The target is Cmr5, a CRISPR type III-B/RAMP module-associated protein from Thermomicrobium.

Target sequence: MSQSQTRAQSHQRTLEQRRAAAAWQCVEAVRKTPYADEYGQLAREAASLVQMHGLGQTLAFLKAKAKEKENEHQHLARDLSRWVSRQLLGEARDDLREWIVNQATVAEYRRATLEALAFLTWLKRFAEAELVKE

Starting binder: SERERLDAAFIDAFAQADSERETAELFVEHRRKHGFSPDFRARILRAYRMQFGDTELYRALAAL

All structures and effects described here are a model's predictions, unverified by experiment.

## Step 1: positions 17, 46 and 50

A17Y+R46A+M50I was predicted to impair binding severely relative to the starting binder, which remained the reference. Binder R46 had formed a salt bridge with target E130, while M50 lay against target R125, F126 and A129. Alanine cannot form that bridge, and branched isoleucine lacks methionine's reach. Either could have mattered, as could the loop tyrosine, but the variant could not be placed reliably.

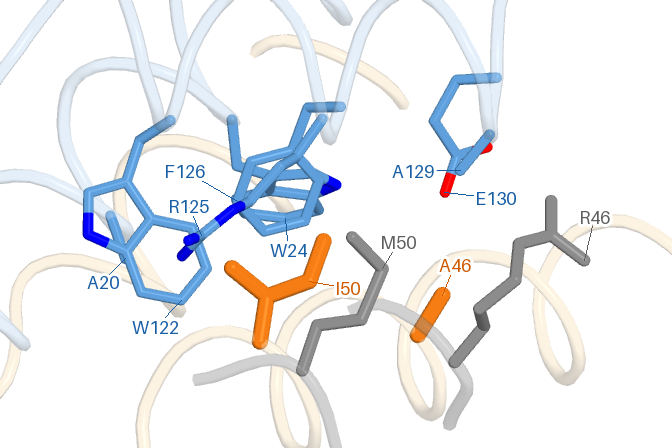
M50I and R46A near target R125, F126, A129 and E130, with old side chains gray, new ones orange and target residues blue. Each close-up shows one of several predicted models, with close polar atoms joined by dashes; the text counts only contacts that most of the models share.

## Step 2: positions 11, 16 and 18

I11T+Q16E+D18E improved predicted binding and became the reference. Threonine kept isoleucine's contacts with target W24 and E28, binder E16 only grazed target Q25, and binder E18 retained the main-chain hydrogen bond with target R13. Binder A15 lost its own bond to that arginine, so the contacts did not explain the gain.

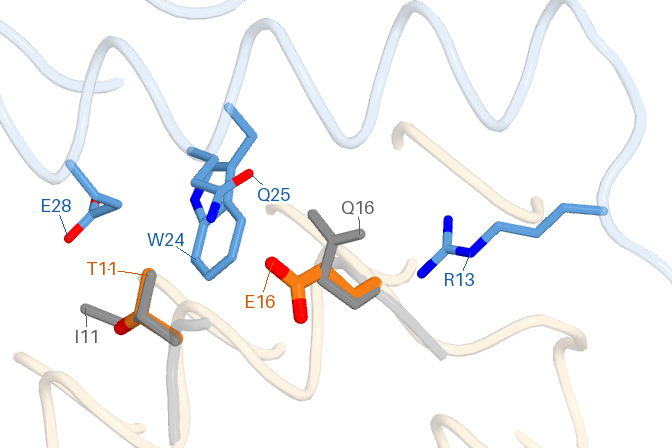
I11T and Q16E beside target R13, W24, Q25 and E28.

## Step 3: positions 14 and 43

With F14L+R43K, predicted binding fell sharply. Binder F14 had rested on target W24, and R43 had paired with target E28. Although both swaps look conservative, leucine gives up the aromatic ring and lysine offers fewer hydrogen bonds than arginine. No dependable complex emerged to show which mattered.

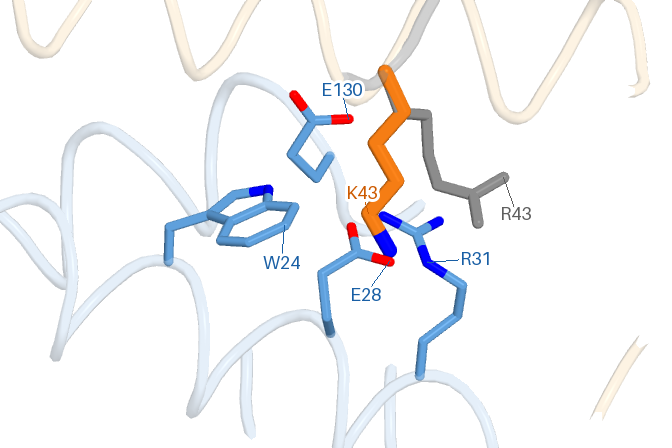
R43K with target W24, E28, R31 and E130.

## Step 4: positions 15, 16 and 23

A15T+E16S+T23Y was expected to impair binding greatly. In the reference, binder A15 fitted against target A21 and Q25, and T23 hydrogen-bonded to target R13. Larger side chains may have crowded either site, though the variant's placement was too uncertain to tell.

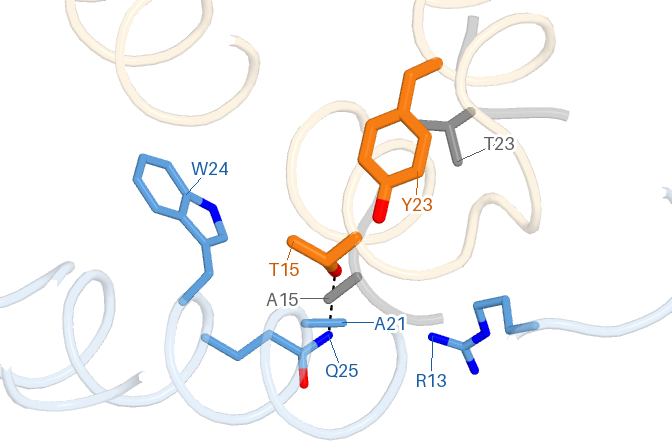
A15T and T23Y near target R13, A21, W24 and Q25.

## Step 5: positions 44 and 47

I44V+A47G was predicted to improve binding and was carried forward as the reference. Both swaps trimmed side chains on binder helix 3 that had pressed against target W24, leaving only glancing contact. This looser packing offered no clear reason for the improvement.

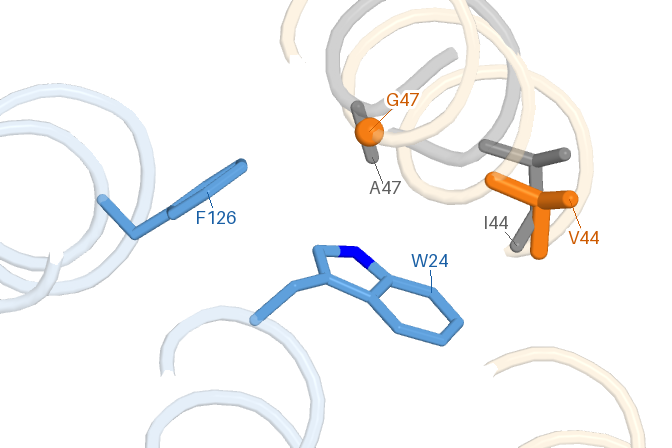
A47G and I44V beside target W24 and F126.

## Step 6: positions 15, 17 and 20

A15L+A17T+E20P strongly impaired modelled binding. Binder L15 touched target A21 and A22 but gave up alanine's contacts with target W24 and Q25. Proline, which has no amide hydrogen, lost the main-chain bond from position 20 to target H11. These losses may have outweighed the extra hydrogen bond between binder T17 and target R13.

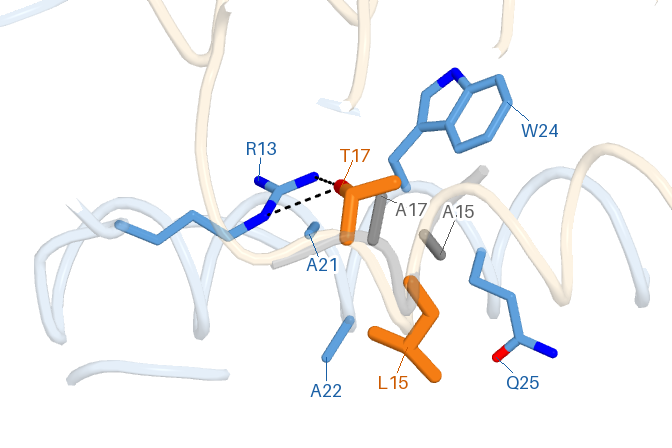
A15L and A17T among target R13, A21, A22, W24 and Q25.

## Step 7: positions 14 and 51

For F14W+Q51Y, the prediction was much weaker binding. Binder F14 had met target W24, while Q51 lay over target A20 and A21 and hydrogen-bonded to target R13. Larger rings may not fit so close to the target helix, although no reliable arrangement was found to confirm this.

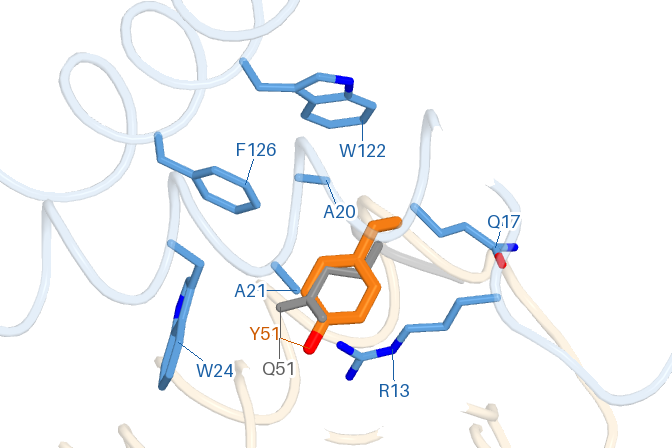
Q51Y with target R13, Q17, A20, A21 and F126.

## Step 8: positions 43 and 46

R43V+R46N was predicted to impair binding heavily, and its position on the target was unresolved. The two arginines on binder helix 3 had formed salt bridges with target E28 and E130. Short, neutral replacements probably left both acids without a binder partner.

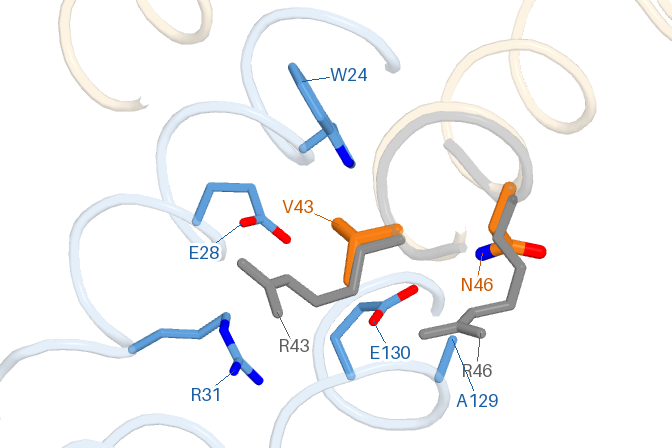
R43V and R46N near target E28, R31 and E130.

## Step 9: positions 16, 19 and 50

E16L+S19Q+M50Y brought a large drop in predicted binding, with no trustworthy complex. In the reference, binder E16 formed a salt bridge with target R86, which leucine cannot do, while S19 made little contact. A rigid tyrosine may also have fitted less well than flexible M50 against target R125, F126 and A129.

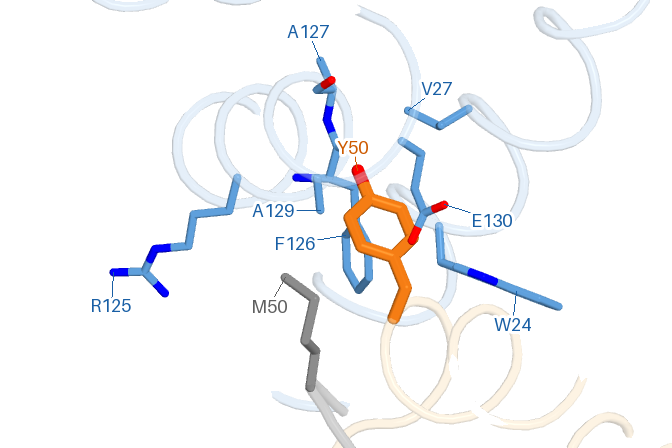
M50Y beside target W24, R125, F126 and A129.

## Step 10: positions 18, 47 and 51

E18D+G47A+Q51I was predicted to improve binding, making it the reference. The first two swaps restored starting residues, with binder A47 now resting on target W24 and F126. I51 gave up glutamine's hydrogen bond to target R13 but extended its packing from target A20 and A21 to Q17 and F126. Better nonpolar coverage plausibly drove the gain, despite binder E20 losing its bond to target H11, but no swap was tested alone.

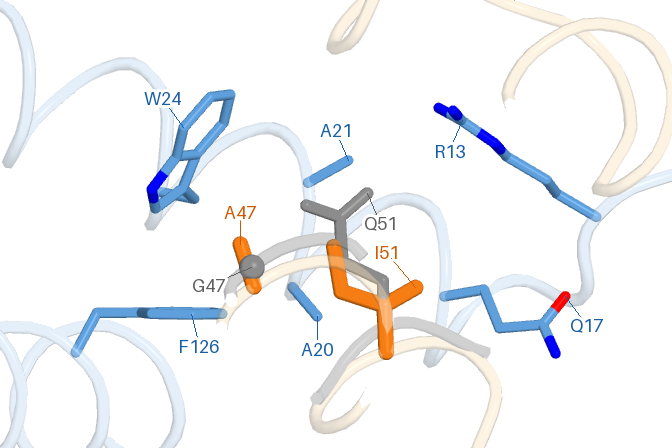
Q51I and G47A among target Q17, A20, A21, W24 and F126.

## Step 11: positions 14 and 47

F14Q+A47D severely impaired computed binding and left no credible placement. Both binder positions had covered target W24 with nonpolar side chains. Burying polar groups there, especially a charged aspartate, would probably cost their interactions with water and return little.

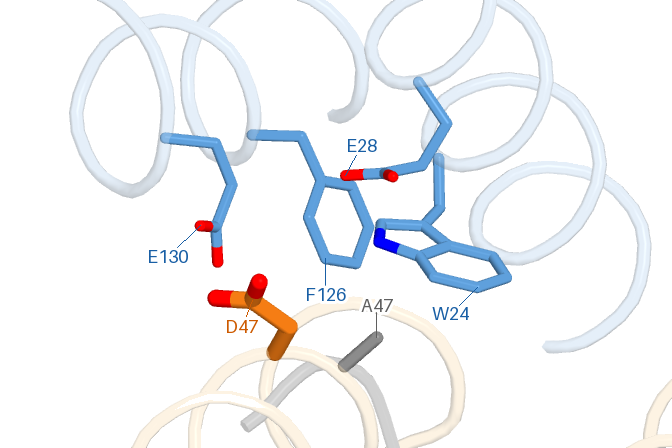
A47D near target W24, E28, F126 and E130.

## Step 12: positions 8, 12 and 47

A8Q+D12Q+A47Y was expected to impair binding. Binder position 8 stayed peripheral, and position 12 lost its hydrogen bond to target Q25. Y47 reached target A21, but binder E16 lost its bridge to target R86 and M50 slipped off target A129. The bulky ring may have shifted the binder.

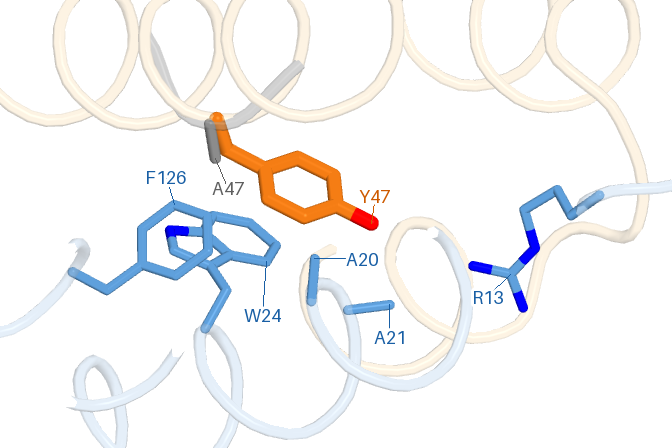
A47Y with target A20, A21, W24 and F126.

## Step 13: positions 18, 19 and 23

D18E+S19D+T23A left predicted binding about the same, and the reference stood. Binder D19 settled against target H11 and Q12, perhaps offsetting the hydrogen bonds to target R13 lost from binder positions 14 and 23. Position 18 bonded through its backbone with either acidic residue.

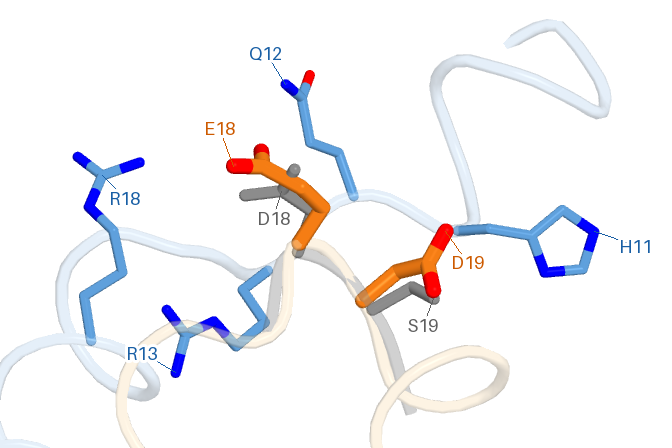
D18E and S19D beside target H11, Q12 and R13.

## Step 14: positions 18, 44 and 51

Under D18E+V44I+I51R, modelled binding was greatly impaired. Binder positions 18 and 44 kept their contacts. R51, however, retained only target A21 of isoleucine's packing partners and brought a positive charge near target R13. Repulsion and lost packing made it the likeliest cause, and the bridge from binder E16 to target R86 also disappeared.

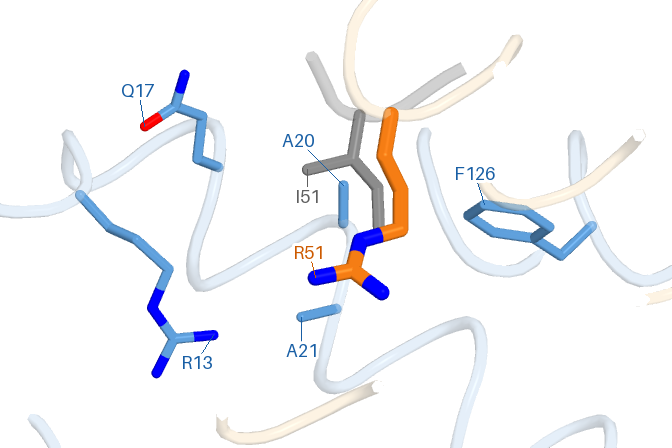
I51R near target R13, Q17, A20, A21 and F126.

## Step 15: positions 14, 46 and 51

F14V+R46Q+I51V was predicted to impair binding. Binder V14 still met target W24, but Q46 lost the bridge to target E130, and V51 fell short of target A21 and F126. Binder R43 picked up a bridge to that glutamate, apparently too little to compensate for three smaller side chains.

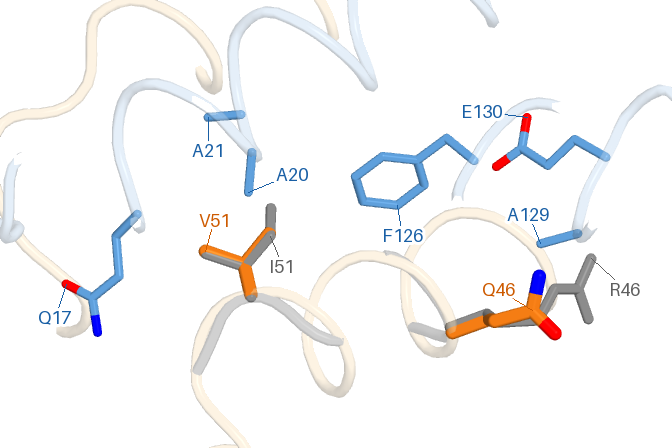
I51V and R46Q with target Q17, A20, A21, F126 and E130.

## Step 16: positions 12 and 51

D12N+I51V made no appreciable difference to predicted binding and was not kept. Binder N12 preserved the hydrogen bond to target Q25, and V51 covered target Q17, A20 and A21. Valine's acceptability here suggested that the previous step's loss owed more to F14V or R46Q.

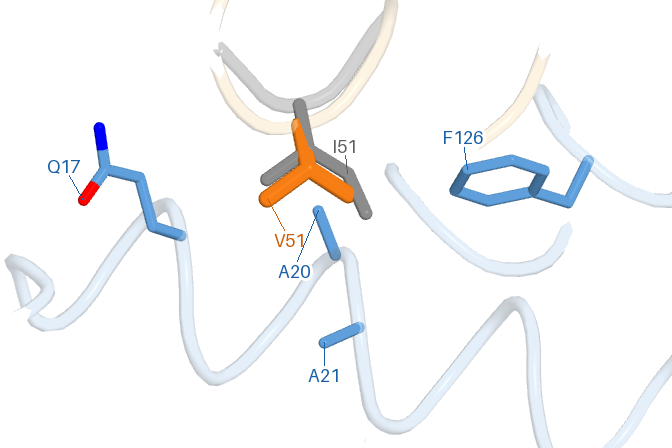
I51V beside target Q17, A20, A21 and F126.

## Step 17: positions 8 and 52

After A8Y+F52Y, expected binding was essentially unchanged, so the reference stayed. Binder Y8 only brushed target K32, as alanine had. Y52 kept the ring's contacts with target R13 and Q17 and added a hydrogen bond to the arginine, which may simply have replaced one with water.

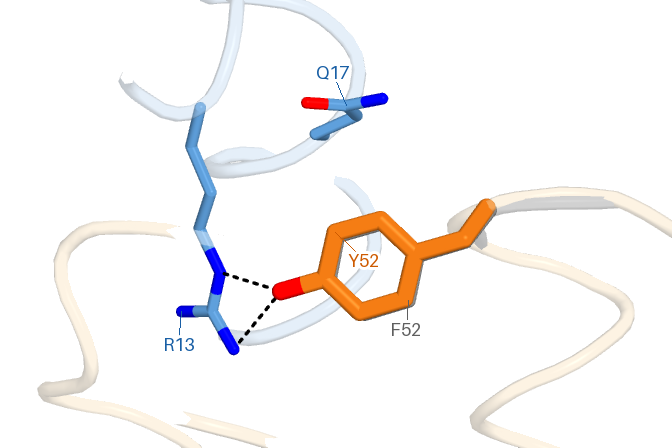
F52Y with target R13 and Q17.

## Step 18: positions 14, 19 and 50

F14Q+S19A+M50Q was predicted to impair binding drastically, and no convincing complex formed. Binder S19 had been marginal, but F14 had covered target W24 and M50 had lain across target R125, F126 and A129. Polar glutamines were probably poor substitutes at these hydrophobic contacts.

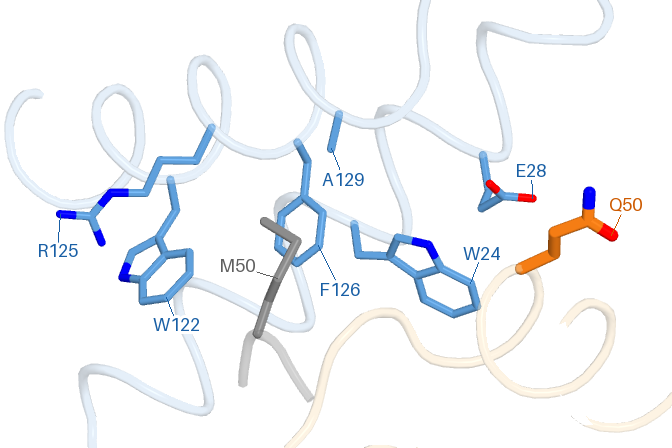
M50Q near target W24, R125, F126 and A129.

## What the predictions favor

The best design was the reference from step 10, which carried I11T+Q16E+I44V+Q51I and was predicted to bind far better than the start.

Final binder: SERERLDAAFTDAFAEADSERETAELFVEHRRKHGFSPDFRARVLRAYRMIFGDTELYRALAAL

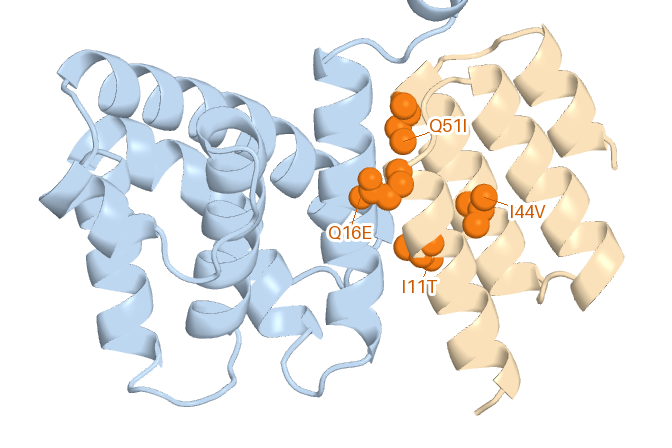
The final complex, with the target pale blue, the binder pale orange and side chains that differ from the start as orange spheres.

The predictions favor nonpolar coverage of target A20, A21, W24 and F126. On the binder, that means phenylalanine at 14, an aliphatic residue at 44, alanine or glycine at 47, methionine at 50, and isoleucine or valine at 51. Because swaps always came in groups, these preferences are inferences.

Around that core, they favor binder arginines at 43 and 46 facing target E28 and E130, glutamate at 16 facing target R86, and a short hydrogen-bonding residue at 12 for target Q25. Threonine suits binder position 11. Target R13 is held largely by the binder's backbone at 14, 15, 17 and 18, so the shape of that turn appears worth preserving.

The changes to avoid in the binder are those that accompanied predicted losses: added bulk at 15, large rings at 47, 50 or 51, polar groups at 14, 47 or 50, proline at 20, positive charge at 51, and removal of the bridging arginines.